# Interface mutations in a minibinder against mannose-1-phosphate guanyltransferase

Target, a bacterial mannose-1-phosphate guanyltransferase: MQAIILAGGKGTRLKPFTTNFPKPLVPVDDTPILEIVLRQLKYYGFTEIILAVNHLAEIIMAFFGHGEKLGMNITYSLEDQPLGTAGPLSLIQNLHENFLVMNGDTLTTINYKQLFDYHVQQHNDVTISVYKKEVKIDLGVLETEGPRFQRYIEKPTYYFEVSMGIYVFHKEMIQNIPLGAYMDMPDLISKLHCLNKQVRCFRGEYYWLDIGRIEDYEKATDLFQERREQFLPSPVS

Starting binder, 81 residues: SMTPAEQQQRLRELRELYAEAVRDAERLGGPEMDRIRELAEALIDIIDQFINDPRYYNWFLRILEIIMAAFQEKLRRAREQ

Co-folded model of the target and the binder:
């Protein structure tokens, strides 16, 4: 199975790391986040990896090489300028019939094999991984009708289905990205939907943490230590 | 392999190398050198924050050594121009 990992772009608001630090190398516990992702993908049978890189590409290439230490085949797609979250796909040759696309800084326990199999079995053109996100408002929320009070909701919890930035694509969908053009994934997905392509959502029970936020980064380290076998089910230590 | 004390000493040595890289990039100037300087300054701050926290030494040293080697090559090329 093939996976394309978006490992480009500048850092994050994640302290103590600056915006110029290569975000895929930020450690969770004692392991770079991209290394965790690669080990997960290997466990689920993704052995052909393409890293889309731009800023500080030579550091990422020096660190991961061609994937020999991980028992996988890593190749690189170099971008001369930012192309967004979908645009880099237009530069990639030798795409499999179906392939995974994701960000290189995602900490999750999603089953990438079940996600891929769902995509293939359903004959989807694109499959979007979905996370049920809880949002707590630690305030009294008011429902109104114009100026009129209707309801007082004290400290509610809301649930939203959000994109995890993890997708499976049929290779023909990439024809909808102009070669070398800037395009973000929401725009591509919306375009494909308007073209009546089969765009479906994959749901499940898994952890998902955005290490780009300091609150989630601290939780990510603790959760990874506590639940290590769920994040890294094949013990390579 | 290195002891935590030896790792800490290497972090101090890397801190000095990054400080030298800041000075060299400032002398050479230009947009690429400005980017090197900014990142080196940020890495110095990160080293200072974690210098007494052995939990991060192993992976942090790996990252810092690779970035330093890349910076040294870029600085060398800029000096030859």
């Amino acid at each position: 199975m093939q996976a394309i990992i978006l490992a480009g772009g500048k850092g994050t608001r994640l302290k103590p790391f600056t915006t110029n630090f290569p975000k895929p190398l930020v450690p969770v516990d004692d392991t770079p986040i991209l290394e965790i992702v690669l080990r997960q993908l290997k466990y689920y049978g993704f052995t052909e990896i393409i890293l889309a890189v731009n800023h500080l590409a030579e550091i990422i290439m020096a660190f991961f090489g061609h994937g020999e230490k991980l028992g996988m085949n890593i190749t690189y797609s170099l971008e001369d300028q930012p192309l967004g979250t979908a645009g880099p796909l237009s530069l990639i040759q030798n795409l499999h019939e179906n392939f995974l696309v994701m960000n290189g800084d995602t900490l999750t326990t999603i089953n990438y094999k079940q996600l891929f199999d769902y995509h293939v079995q359903q004959h989807n053109d694109v499959t979007i991984s979905v996370y049920k996100k809880e949002v707590k408002i630690d305030l009294g929320v008011l429902e109104t009708e114009g100026p009129r009070f209707q309801r007082y909701i004290e400290k509610p919890t809301y649930y939203f289905e959000v994109s995890m930035g993890i997708y499976v694509f049929h290779k023909e969908m990439i024809q909808n990205i102009p070669l070398g053009a800037y395009m973000d994934m929401p725009d591509l997905i919306s375009k494909l939907h308007c073209l009546n392509k089969q765009v479906r959502c994959f749901r499940g029970e898994y952890y998902w943490l955005d290490i780009g936020r300091i609150e989630d980064y601290e939780k990510a380290t603790d959760l990874f230590q506590e639940r290590r076998e769920q994040f890294l089910p094949s013990p390579v230590s | 392999s290195m002891t935590p004390a030896e790792q800490q000493q290497r972090l101090r040595e890397l801190r000095e190398l990054y400080a030298e890289a800041v000075r060299d990039a400032e002398r050479l100037g230009g947009p690429e050198m400005d980017r090197i300087r900014e990142l080196a300054e940020a890495l110095i701050d990160i080293i200072d924050q974690f210098i007494n926290d052995p939990r991060y030494y192993n992976w942090f040293l790996r990252i810092l050594e690779i970035i330093m080697a890349a910076f040294q090559e870029k600085l060398r090329r800029a000096r030859e121009q």

Helices 2 and 3 of the binder cover a largely hydrophobic site formed by target P16, F17, F21, L25, P32, I59, A62 and F63, with polar N20 and acidic E58 alongside. All structures and effects on binding described here are computational predictions, not measurements. Mutations always refer to the binder.

## Trial 1: R62M and A70G

Binding of the R62M/A70G variant is predicted to be impaired. In the starting design, binder R62 lies against target F63, while binder A70 has no stable partner. The variant cannot be placed reliably, so the cause is uncertain: methionine removes a polar tip, and glycine may destabilize helix 3. Neither mutation is kept.

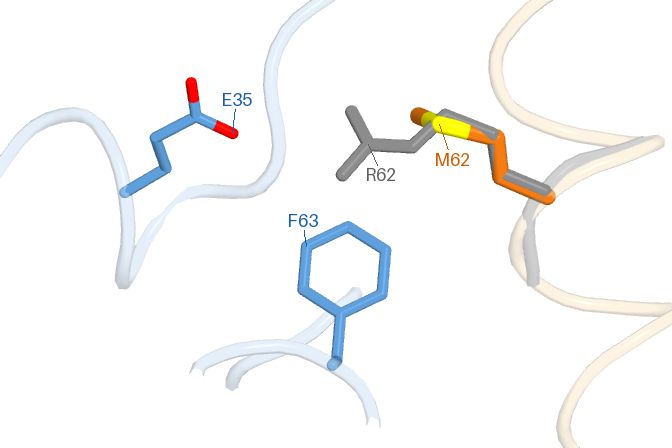
R62M overlaid on the earlier pose near target E35 and F63, with the old side chain gray, the new one orange and target residues blue. Dashes in these pictures mark polar contacts in a single prediction; the text follows the consensus of the predictions, so the two can differ.

## Trial 2: L39D and L43F

L39D and L43F in helix 2 have a roughly neutral influence on predicted binding. Binder position 39 shifts from target N20 to I59, and the phenylalanine at 43 reaches target I59 while keeping the contact with F21. The rearrangement brings no clear benefit, and the starting design stays.

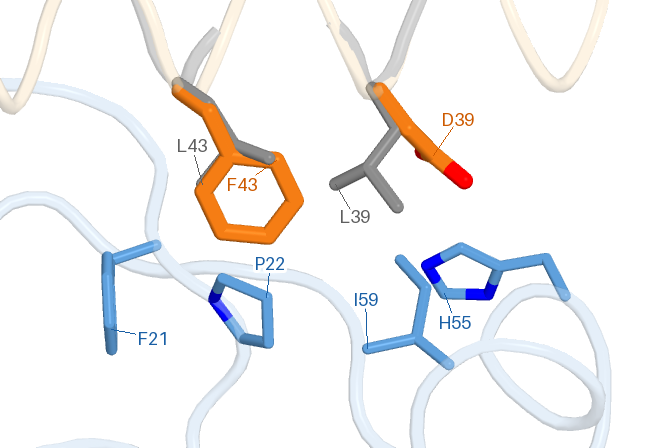
L39D and L43F near target F21, P22, H55 and I59, with the old binder overlaid on the new pose.

## Trial 3: L43I and R62I

With L43I and R62I, the modelled hold on the target loosens. The original side chains touch target F21 and F63, respectively, but the variant has no dependable placement. Beta-branched isoleucines may fit these helical positions poorly, and both are discarded.

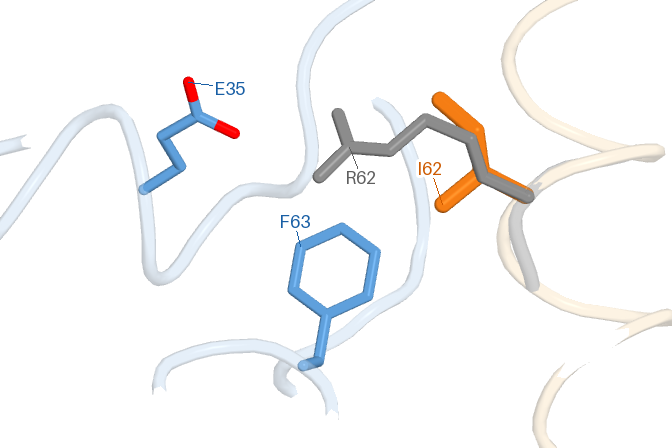
R62I overlaid on the earlier pose near target E35 and F63.

## Trial 4: I66Y and I67F

For I66Y with I67F, predicted affinity is compromised. Binder I66 rests on target A62 and F63, and binder I67 on target I59. Adjacent aromatic rings may be too bulky here, although the variant's position is too uncertain to show a clash. The starting design remains the best design so far.

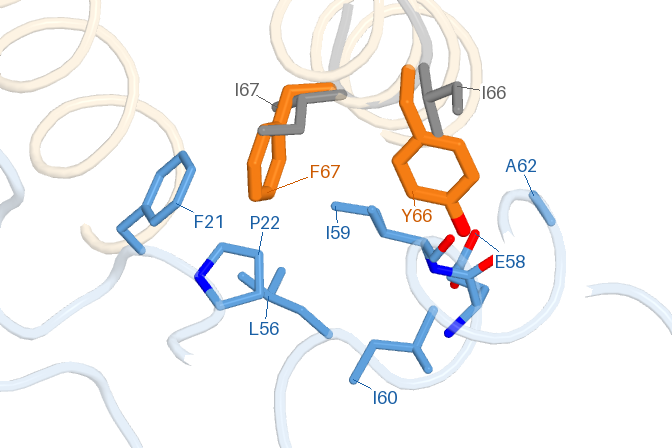
I66Y and I67F overlaid on the earlier pose near target F21, E58, I59 and A62.

## Trial 5: I46L and W59Y

Binding of the I46L/W59Y variant is predicted to improve. Binder position 46 moves from target P16 to F21. Where the tryptophan touches only target P32, the tyrosine also meets F21 and P27 and hydrogen-bonds to the L25 backbone. Elsewhere, binder R35 and L39 reach target E58, and binder A42 reaches target N20. Fuller packing around target F21 may explain the gain, but neither mutation can be credited alone. Both are carried forward.

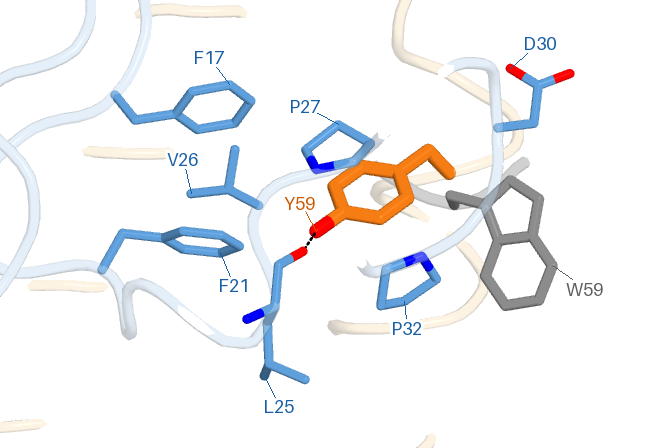
W59Y among target F17, F21, L25, P27 and P32.

## Trial 6: F60W and A70G

F60W and A70G in helix 3 have little influence on computed binding. The larger ring at 60 adds target P16 to its contacts with F17 and F21, while glycine gives up target A62. Binder L43 and Y56 also lose target I59 and P16, respectively. Gains and losses may cancel, and the pair is not kept.

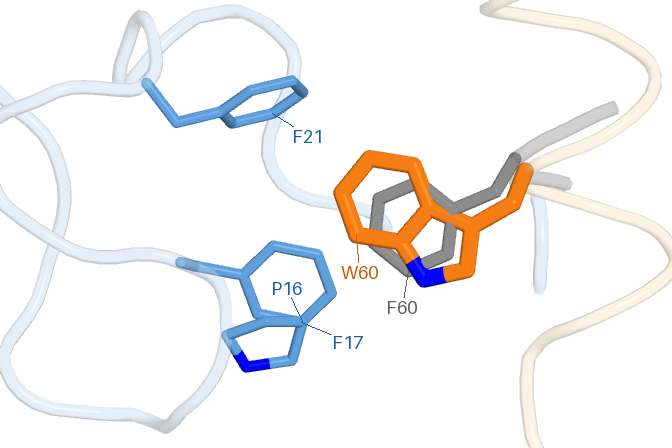
F60W beside target P16, F17 and F21.

## Trial 7: Y56F and I63R

With Y56F and I63R, the binder's predicted grip weakens. Beforehand, binder Y56 touches target P16 and F17, and binder I63 touches target F63. No reliable bound arrangement emerges afterwards. Burying a charge against a hydrophobic surface seems a likelier cause than removing a hydroxyl, though this trial does not separate them. Both mutations are dropped.

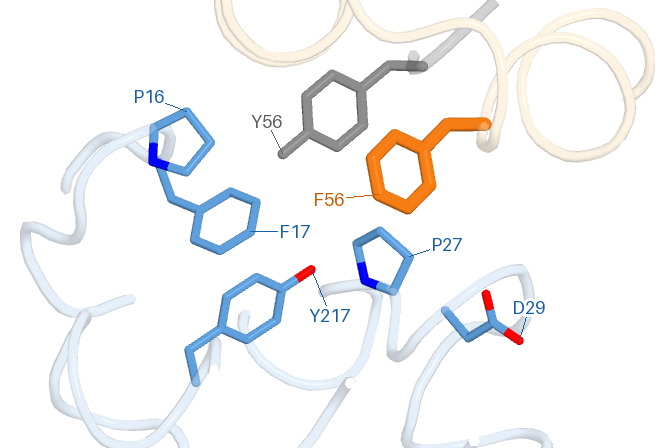
Y56F near target P16, F17, P27, D29 and Y217.

## Trial 8: R62Y and I66D

For R62Y with I66D, predicted affinity is greatly improved. The arginine's salt bridge to target E35 gives way to a tyrosine that hydrogen-bonds to E35 and lies against it, P32 and F63. The aspartate preserves the isoleucine's contact with target F63 and adds a salt bridge to target K69. Binder I67 gains target A62 and F63, although binder A42, L43 and F60 lose target N20, I59 and F21, respectively.

Each new side chain combines packing with a matched polar partner, which plausibly suits the charged rim of a hydrophobic patch. Both join the best design so far.

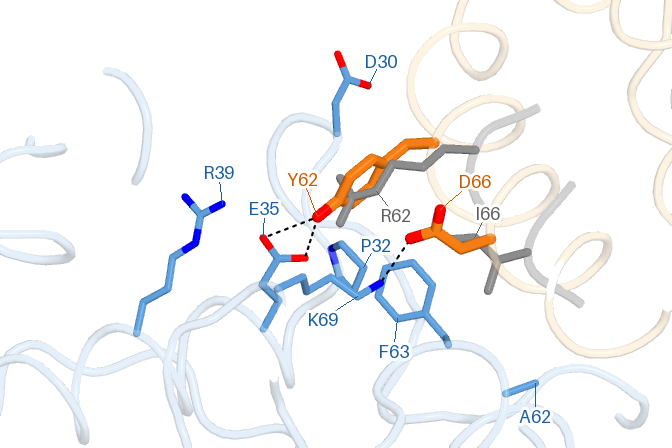
R62Y and I66D with target P32, E35, F63 and K69.

## Trial 9: L39A and L46K

Binding of the L39A/L46K variant is computed to be stronger. Alanine keeps target I59 but leaves E58, and lysine stays on target F21, presumably through its aliphatic stem. Binder I36 now meets target E58, and binder L43 regains target I59. A smaller residue at 39 may let helix 2 settle closer, outweighing a new, potentially repulsive approach of binder E32 to target E58. The mutations are carried forward together, their separate contributions unknown.

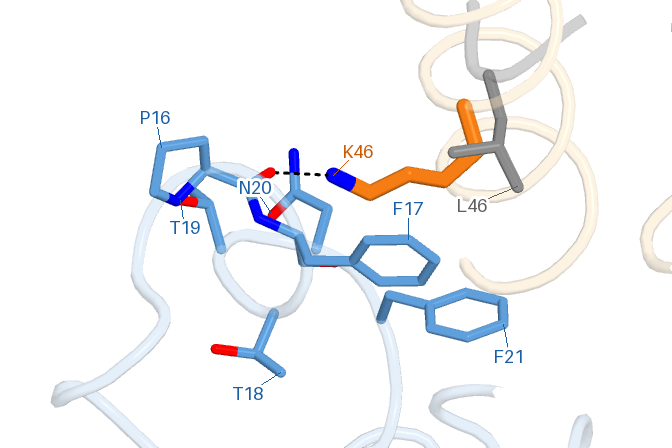
L46K near target P16, F17, N20 and F21.

## Trial 10: L43Y and K74N

L43Y and K74N together strongly disfavor predicted binding. They replace a leucine resting on target I59 and a lysine paired with target E58, and the variant cannot be positioned with confidence. Loss of the salt bridge, a poorly accommodated tyrosine hydroxyl, or both could be responsible. Neither mutation is kept.

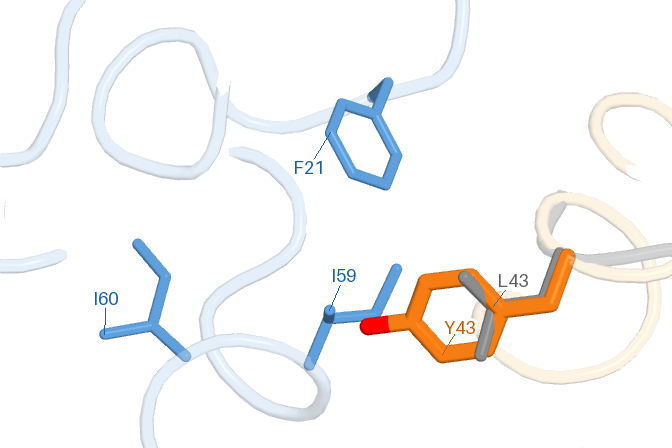
L43Y overlaid on the earlier pose near target F21, I59 and I60.

## Trial 11: A40M and Y59W

With A40M and Y59W, the modelled hold is essentially unchanged. Position 40 makes no lasting contact in either form. Tryptophan reproduces the tyrosine's contacts with target F17, F21, P27, D30 and P32, and its hydrogen bond to the L25 backbone, so either ring appears to serve in this background. Binder N58 gains a hydrogen bond to target D30 and the repulsion near target E58 eases, but binder Y56 and I63 lose some packing. The pair is not adopted.

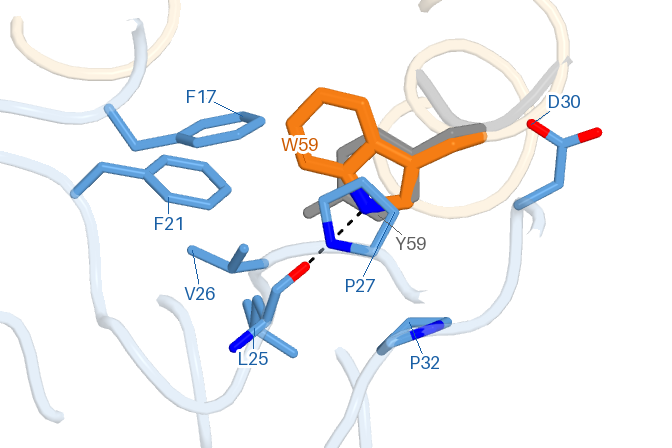
Y59W among target F17, F21, L25, P27, D30 and P32.

## Trial 12: Y56F and Y59W

For Y56F with Y59W, expected affinity is about the same. Tryptophan again preserves the contacts at 59. Position 56 keeps target F17 but loses P27, and binder I63 loses target P32. The hydroxyl at 56 seems dispensable, pointing to I63R as the likely liability in trial 7. The best design so far stands.

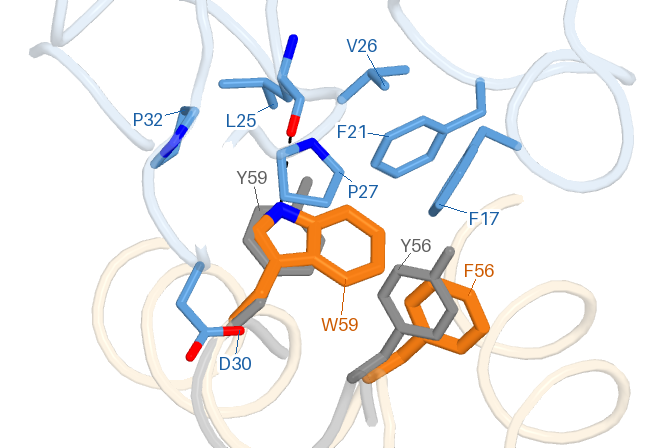
Y59W and Y56F near target F17, F21, L25, P27 and P32.

## Trial 13: R55V and N58Y

Binding of the R55V/N58Y variant is predicted to be severely impaired. Binder N58 lies against target D30, which binder R55 only grazes, and neither replacement holds a target contact. Binder Q49 loses its hydrogen bond to the target P16 backbone, while binder F50 and Y56 lose target F17 and P27. New contacts from binder Y59 and F60 do not compensate. The original polar pair may help seat the binder beside this acidic loop, and it is retained.

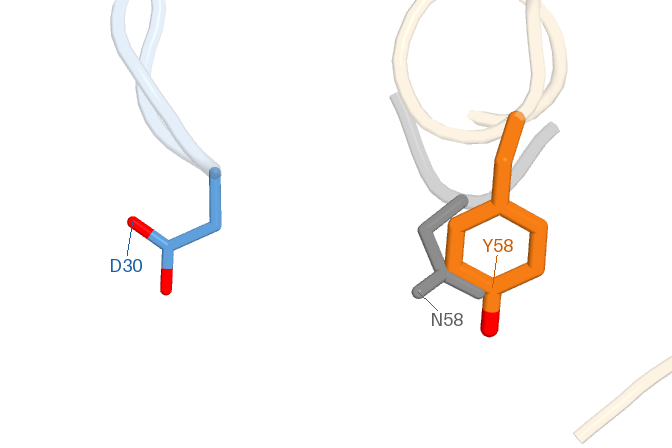
N58Y beside target D30.

## Trial 14: D45L and F50G

D45L and F50G in helix 2 are close to neutral for predicted binding. Position 45 loses a glancing contact with target N20, and position 50 no longer covers target F17. The hydrogen bond from binder Q49 and the contact of binder I63 with target P32 also disappear, while binder F60 gains target P16. The contacts do not explain why this costs so little. Neither mutation is kept.

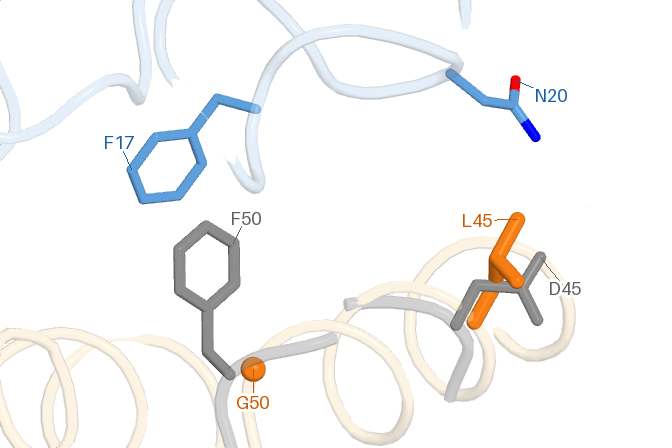
F50G and D45L near target F17 and N20.

## Trial 15: A42I and Y56M

With A42I and Y56M, the computed hold barely changes. Isoleucine adds target N20 and I59 to the alanine's contact with L56, and methionine keeps target F17 while exchanging P27 for P16. Both positions appear tolerant, but the added packing brings no clear advantage and the pair is set aside.

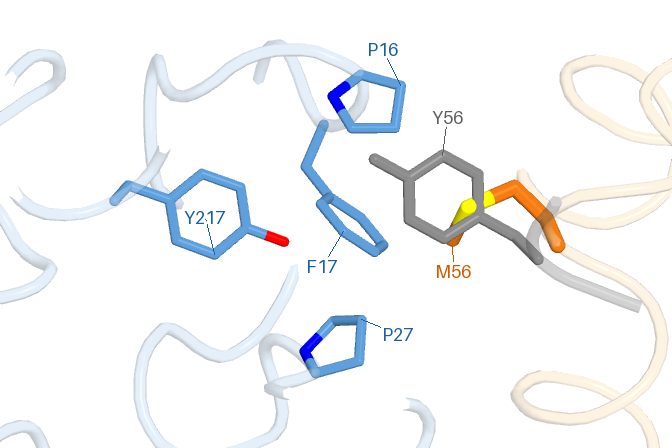
Y56M near target P16, F17, P27 and Y217.

## Final design: L39A, I46K, W59Y, R62Y and I66D

The best design overall comes from trial 9 and is predicted to bind far better than the start, with a confidently modelled interface.

Final sequence: SMTPAEQQQRLRELRELYAEAVRDAERLGGPEMDRIREAAEALIDKIDQFINDPRYYNYFLYILEDIMAAFQEKLRRAREQ

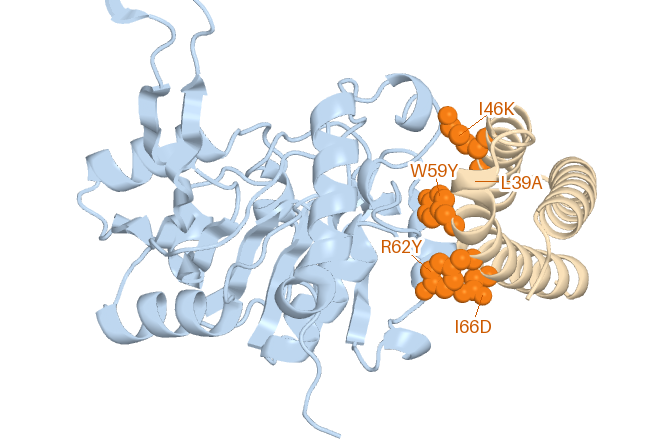
The final complex, with the target pale blue, the binder pale orange and side chains that differ from the start as orange spheres.

## What the target wants from a binder

The predictions favor a hydrophobic center on helix 3. Binder position 59 suits an aromatic hydrogen-bond donor, tyrosine or tryptophan, that reaches the target L25 backbone. Isoleucines at 63 and 67 cover the surface around target F63.

At the rim, they favor matched polar partners: binder Y62 with target E35, binder D66 with target K69, binder R35 and K74 with target E58, and binder R55 and N58 near target D30. On helix 2, the favored combination is a small residue at 39 and leucine at 43 against target I59, with lysine at 46 on target F21. Binder positions 40, 42, 45, 50, 56 and 60 tolerate some change.

Changes to avoid, each inferred from paired mutations, are a charge at 63, a purely nonpolar residue at 62, aromatic rings at both 66 and 67, L43Y with K74N, and R55V with N58Y.